Designing a minibinder against flagellar protein FlgN

Our target is the flagellar protein FlgN: MNTKLGKILAEISAGELIDKITILEIKKVKITSKDKLIEIEKELLSLNKTMKDFISDDSKIAKFISDLKNINLKLWDIEDGKRMAEKNNDFSKKFIELARNVYKFNDERAKIKLAINNTLGSNIKEVKSYE

Our starting binder is: MTLKEKAEKLLSMLENGEFDENNEESYEKVGKVFAKLFNQALDEYSYEELNGFYDEDLDDEEFLKAFAEFILELVQ

Computed backbone of the complex, before any changes:
Amino acid sequence: MNTKLGKILAEISAGELIDKITILEIKKVKITSKDKLIEIEKELLSLNKTMKDFISDDSKIAKFISDLKNINLKLWDIEDGKRMAEKNNDFSKKFIELARNVYKFNDERAKIKLAINNTLGSNIKEVKSYE
Amino acid sequence: MTLKEKAEKLLSMLENGEFDENNEESYEKVGKVFAKLFNQALDEYSYEELNGFYDEDLDDEEFLKAFAEFILELVQ
């Protein structure tokens, strides 16, 4: 057996943590590979513990969490649409609409993450690199 | 083709008037070139790195042009 690497710790914002959790919740429902589900469950368990330990009251952000999960589900469906377009060789007006929606929903995702950070007073607020 | 070459091809097509919002064949022709560019960009960059140009008021041609121009700036 190889030497097992220990935990790697990095400070992230509350918005980033919750975003990762909502994405993992979607993956848990959508993905059927047992090997991948093991890794998803392990990561989700770890992040849920972090949330419990450091975000003692999430009642003020409950709607933001729900909205963030809904946005991430829409982005998941867009990724499926990209794969279907490639499979069917279907690169039309609908693909351009799909690409525009990547930007629309990621813009909304960023706004919700910022709102979570501001509402909770997150110590870290990740800065966007470019515009 | 590189990201740069794909973006240049898309811009050349737009500048030559190959996109017509009222012509479904032009959508397919230009959309095929755009899709290859877009999918490769998302393979190589995060959304956060690609998010510099977005404006929901752009029409389809303006969106395609703005995306291709942004890619050229990004890879310079």
């Amino acid at each position: 057996m190889n030497t097992k690497l220990g935990k790697i710790l990095a400070e992230i914002s509350a918005g980033e943590l919750i975003d990762k959790i909502t994405i993992l919740e979607i993956k848990k429902v959508k993905i059927t590979s047992k090997d991948k589900l093991i890794e998803i469950e392990k990561e989700l368990l770890s992040l849920n513990k972090t949330m419990k330990d450091f975000i003692s009251d999430d009642s003020k952000i409950a709607k933001f969490i729900s909205d963030l999960k809904n946005i991430n589900l829409k982005l998941w469906d867009i990724e499926d649409g990209k794969r279907m377009a490639e499979k069917n060789n279907d690169f039309s007006k609908k693909f351009i609409e799909l690409a525009r929606n990547v930007y629309k929903f990621n813009d909304e995702r960023a706004k919700i993450k910022l709102a979570i950070n501001n509402t909770l007073g997150s110590n870290i607020k990740e800065v966007k690199s470019y515009e | 083709m590189t990201l740069k070459e794909k973006a240049e091809k898309l811009l050349s097509m737009l500048e030559n008037g190959e996109f017509d919002e009222n012509n479904e064949e032009s959508y397919e022709k230009v959309g095929k070139v755009f899709a290859k560019l877009f999918n490769q960009a998302l393979d190589e960059y995060s959304y956060e790195e690609l998010n510099g140009f977005y404006d929901e008021d752009l029409d389809d041609e303006e969106f395609l042009k703005a995306f291709a121009e942004f890619i050229l700036e990004l890879v310079q």

Nothing here comes from a binding experiment; every structure and every outcome is a prediction.

We begin with the binder mutations F34L/F53L/F63L, and the variant ranks far worse than the start. The original rings cover target F95, I96, A99, R100 and Y103. With the leucines, the binder cannot be placed reliably, so we have no new contacts to read. Perhaps leucine is too small for this surface, though we cannot blame any one position. The start remains our baseline, the design we build on until another outranks it.

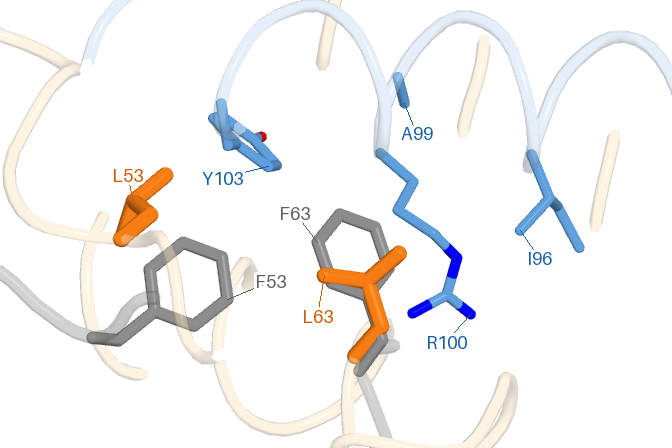
Binder mutations F63L and F53L are shown with target I96, A99, R100 and Y103, with old side chains gray, new ones orange and target residues blue. Throughout, dashed lines are the polar contacts of just the one model drawn; the text goes by what most predictions agree on, which may be fewer bonds.

Next comes L58M, which ranks better and becomes the baseline. Leucine and methionine at this loop position make the same backbone hydrogen bond to target R100, so the contacts leave the gain unexplained.

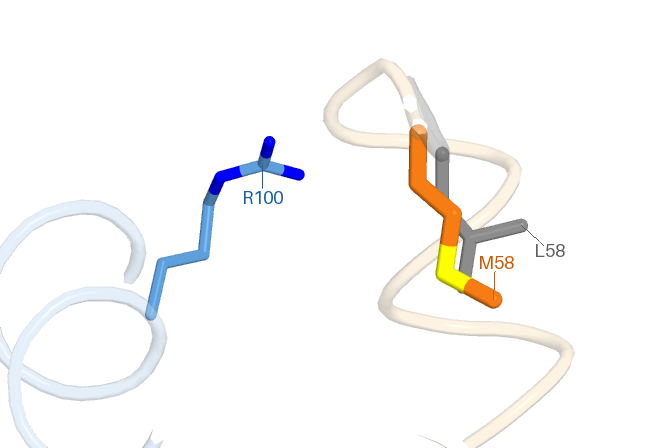
Here is L58M beside target R100.

Y27D/A35G/N51L ranks about the same, and we leave it behind. Binder position 27 gives up target I96 and forms a salt bridge with K93, while G35 hardly reaches target F91 and F95, where alanine sits snugly. L51 adds contact with target Y103. The gains and losses may simply cancel.

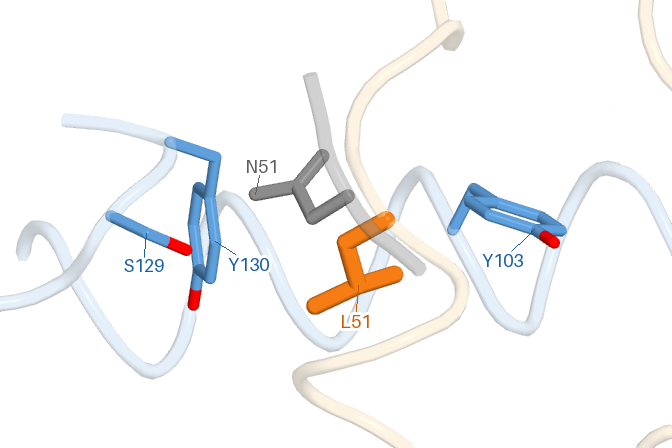
N51L appears with target Y103, S129 and Y130.

D60V is inferior by the score. The aspartate, in the binder's third helix, rests against target I96 and forms a salt bridge with R100. Valine still touches that arginine but cannot pair with its charge, and binder D59 loses its backbone hydrogen bond there too. This suggests that the negative charge matters.

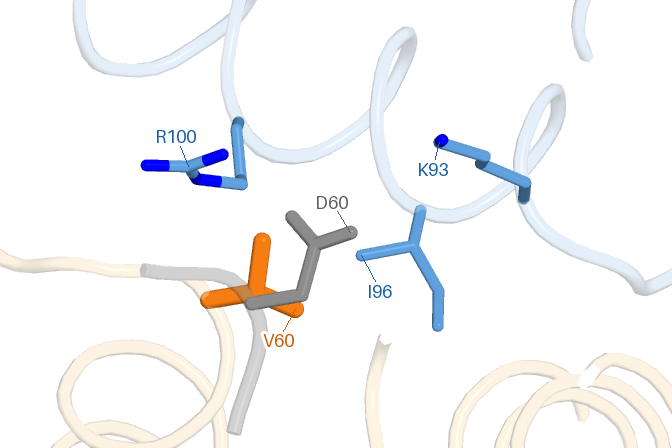
D60V is drawn with target K93, I96 and R100.

With E48D, the ranking is essentially unchanged, so we keep glutamate. The shorter acid preserves the loop's salt bridge to target K128 and adds a hydrogen bond to target Y130, with no evident benefit. Either acid seems to serve.

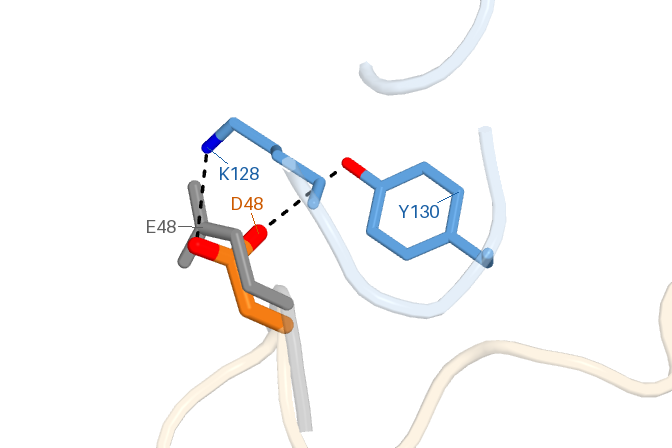
We see E48D with target K128 and Y130.

Now take F34I/F38Y/N39Q, all in the second helix, which ranks far worse. I34 keeps target F95 but loses I96 and A99. Y38 leaves target F95, A99 and V102 and hydrogen bonds to E79 and K82, while Q39 drops the hydrogen bond to target E86. The new polar bonds apparently do not repay the lost hydrophobic contact.

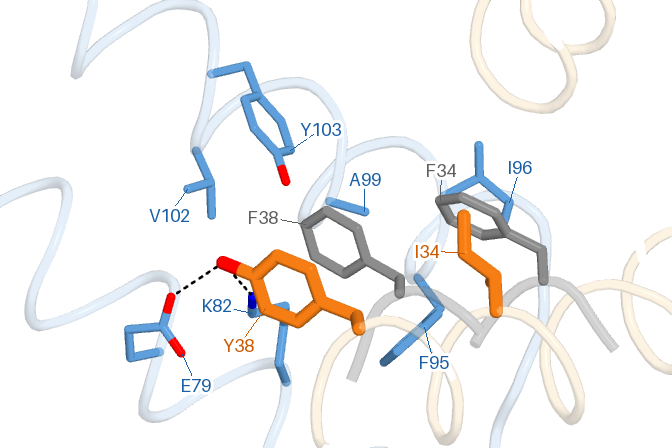
F38Y and F34I are shown among target E79, K82, F95, I96, A99 and V102.

F38Y/F63Y is far inferior by the score. Each ring gains only a hydroxyl, yet Y38 again bonds to target K82 and loses F95 and V102, and Y63 shifts from target A99 to I96. A plausible reading is that this nonpolar patch accommodates hydroxyls poorly, although we cannot separate the two mutations.

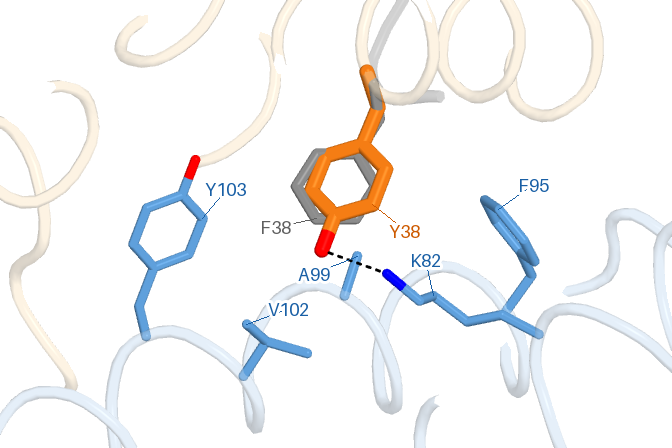
This view shows F38Y with target K82, F95, A99, V102 and Y103.

The variant N51M/D60V ranks worse. In the loop, M51 trades target Y130 for Y103 and N106, while V60 again forfeits the salt bridge to target R100. Since D60V is a setback on its own, the methionine evidently fails to rescue it.

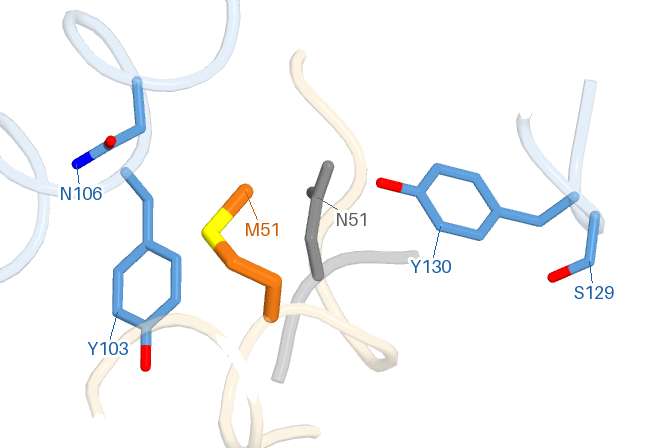
N51M appears beside target Y103, N106, S129 and Y130.

For Y54D/F63M, the ranking is far worse. Binder Y54 lies against target Y103, whereas aspartate finds no lasting partner. M63 touches target I96 and R100 but lets go of A99 and Y103. Binder Y47 and L50 also lose their hydrogen bonds to that tyrosine, so the likely cost is the loosening of the whole cluster around it.

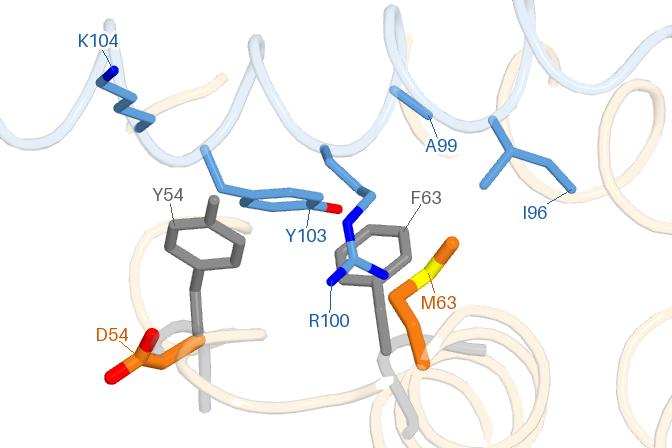
F63M and Y54D are drawn with target I96, A99, R100, Y103 and K104.

K32A/Y47F is superior by the score, and we carry both mutations forward. Alanine keeps the lysine's contact with target F91. F47 stays against target V102, Y103 and N106, giving up the tyrosine's hydrogen bond to the Y103 backbone. The charge and the hydroxyl look dispensable, but the contacts do not tell us why the pair helps.

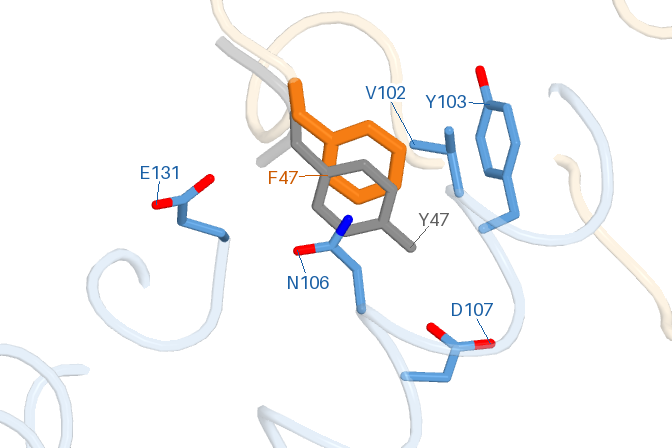
Here is Y47F with target V102, Y103, N106 and D107.

A32R/L50Y/D60N ranks worse than this new baseline. R32 gains a hydrogen bond to target N89, but Y50 loses the backbone hydrogen bond to target Y103 and only grazes it. N60 retains target I96 without the salt bridge to R100. That fits a need for charge at binder position 60, though the other mutations may contribute.

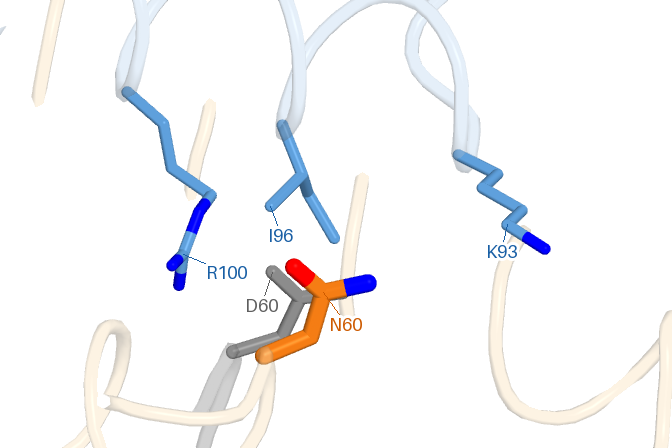
D60N is shown with target K93, I96 and R100.

The single mutation N39Y is far inferior by the score. Asparagine, in the second helix, hydrogen bonds to target E86. Tyrosine instead leans on target K82 and F95 and bonds to the K82 backbone. Losing the original bond or accommodating the bulky phenol may be costly, but the contacts do not readily explain so large a drop.

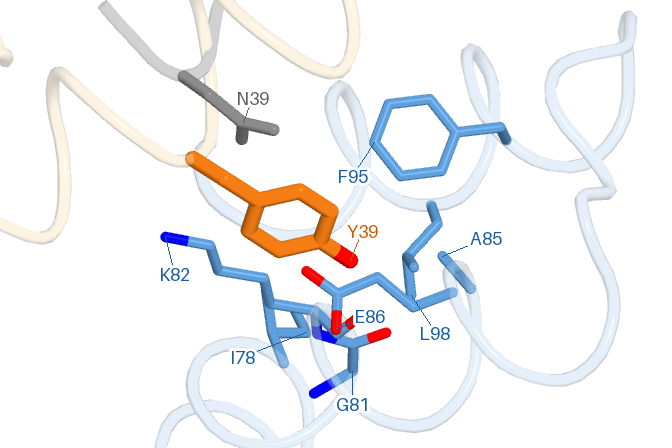
We see N39Y among target K82, A85, E86, F95 and L98.

E24D ranks about level with the baseline and is not kept. Neither acid at this second-helix position makes a persistent contact with the target, which fits the neutral result.

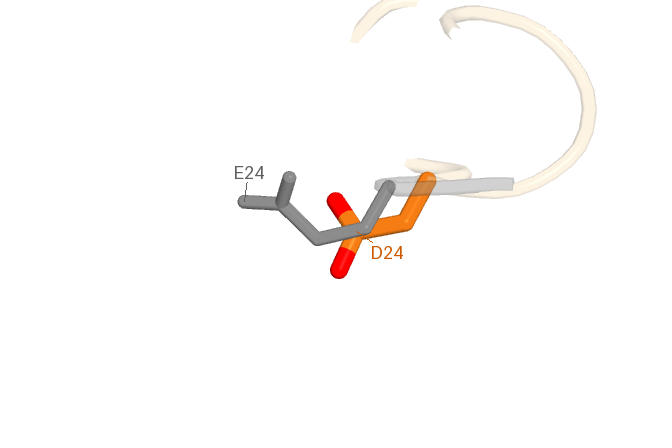
E24D is shown with no target residue near enough to draw.

E28Q/F67H ranks better and gives us a new baseline. Binder E28 only skims target F91 and S92, whereas glutamine, whose amide can donate hydrogen bonds, engages the backbone of target N89 and F91. In the third helix, H67 turns a glancing contact with target Y103 into close packing and a hydrogen bond, although binder L50 loses its own bond there. Either mutation, or both, could account for the gain.

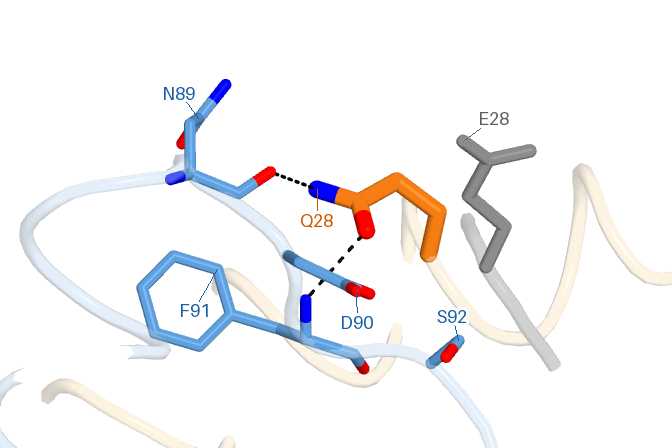
E28Q appears with target N89, D90, F91 and S92.

G52M/D60L/F63V ranks far worse. In the baseline, binder G52 merely brushes target Y130, but D60 pairs with target K93 and R100, and F63 spans target I96, A99, R100 and Y103. The variant yields no trustworthy arrangement of the complex. Removing the acid and the ring together probably takes away too much of the third helix's anchoring.

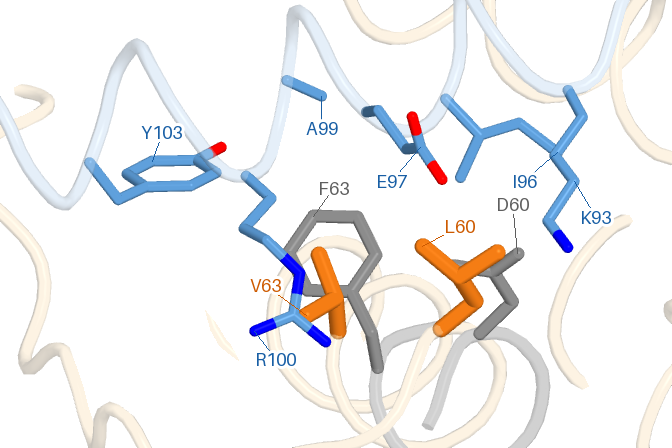
D60L and F63V are drawn with target K93, I96, A99, R100 and Y103.

G52K leaves the ranking much as it is, so glycine stays. The lysine loses the faint contact with target Y130 and settles on no other partner. This loop position seems to tolerate a long side chain without profiting from it.

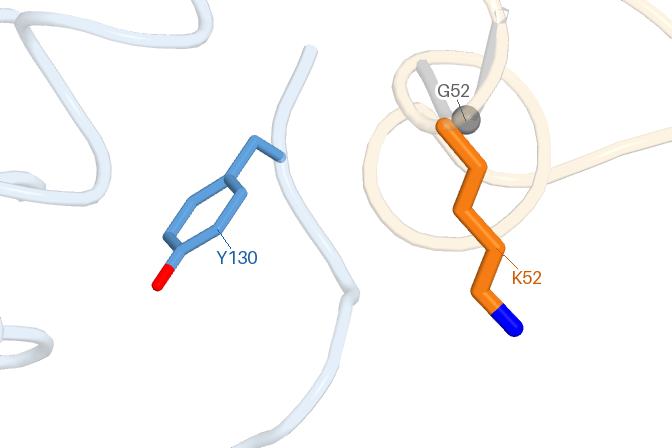
Here is G52K with target Y130.

Y27F/N39F/N51G is superior by the score, and all three mutations are kept. F27 holds on to target S92, K93 and I96 without the hydrogen bond to K93, and position 51 remains at the fringe. Binder N39, by now only weakly touching target K82 and E86, gives way to a ring that lies against both and reaches target F95. Binder F19 also picks up target I96, and E21 forms a salt bridge with target K93. The contrast with N39Y might reflect the missing hydroxyl, but the baseline and the accompanying mutations differ too.

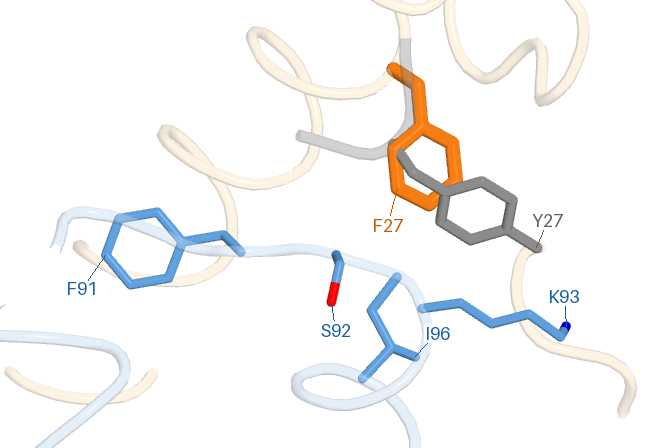
Y27F is shown with target F91, S92, K93 and I96.

That variant is our best overall, and it ranks far better than the start, with a confidently predicted interface. It carries Y27F/E28Q/K32A/N39F/Y47F/N51G/L58M/F67H, and its sequence is: MTLKEKAEKLLSMLENGEFDENNEESFQKVGAVFAKLFFQALDEYSFEELGGFYDEDMDDEEFLKAHAEFILELVQ

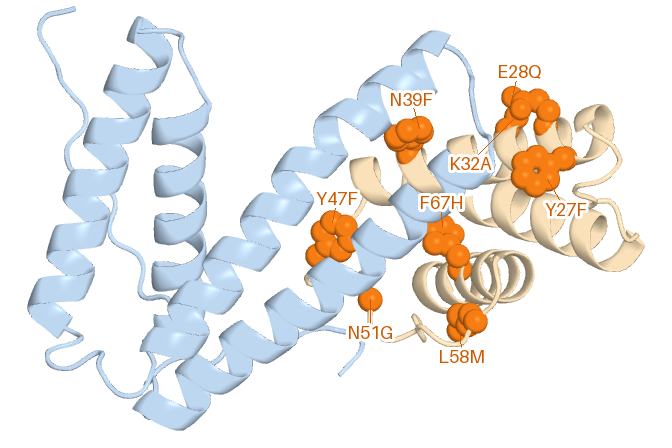
The whole final complex is shown with the target pale blue, the binder pale orange and the side chains that differ from the start as orange spheres.

So what does FlgN want from a binder? The predictions favor aromatic rings over the target's helical face formed by F95, I96, A99, V102 and Y103. The binder supplies them through phenylalanines at 34, 38, 47, 53 and 63 and a tyrosine at 54. Beside this core they favor an acid at binder position 60, facing target R100 and K93, while either acid at 48 can pair with target K128.

Around the edges, the predictions favor methionine at binder position 58, phenylalanines at 27 and 39, alanine at 32, and the hydrogen bonding of glutamine at 28 and histidine at 67. Of these, only the methionine is tested alone.

As for what to avoid, the predictions argue against neutralizing binder position 60 and against tyrosine at 39. From mutations tested in combination, they also argue against adding hydroxyls at 38 and 63, and against replacing the core rings with nonaromatic side chains.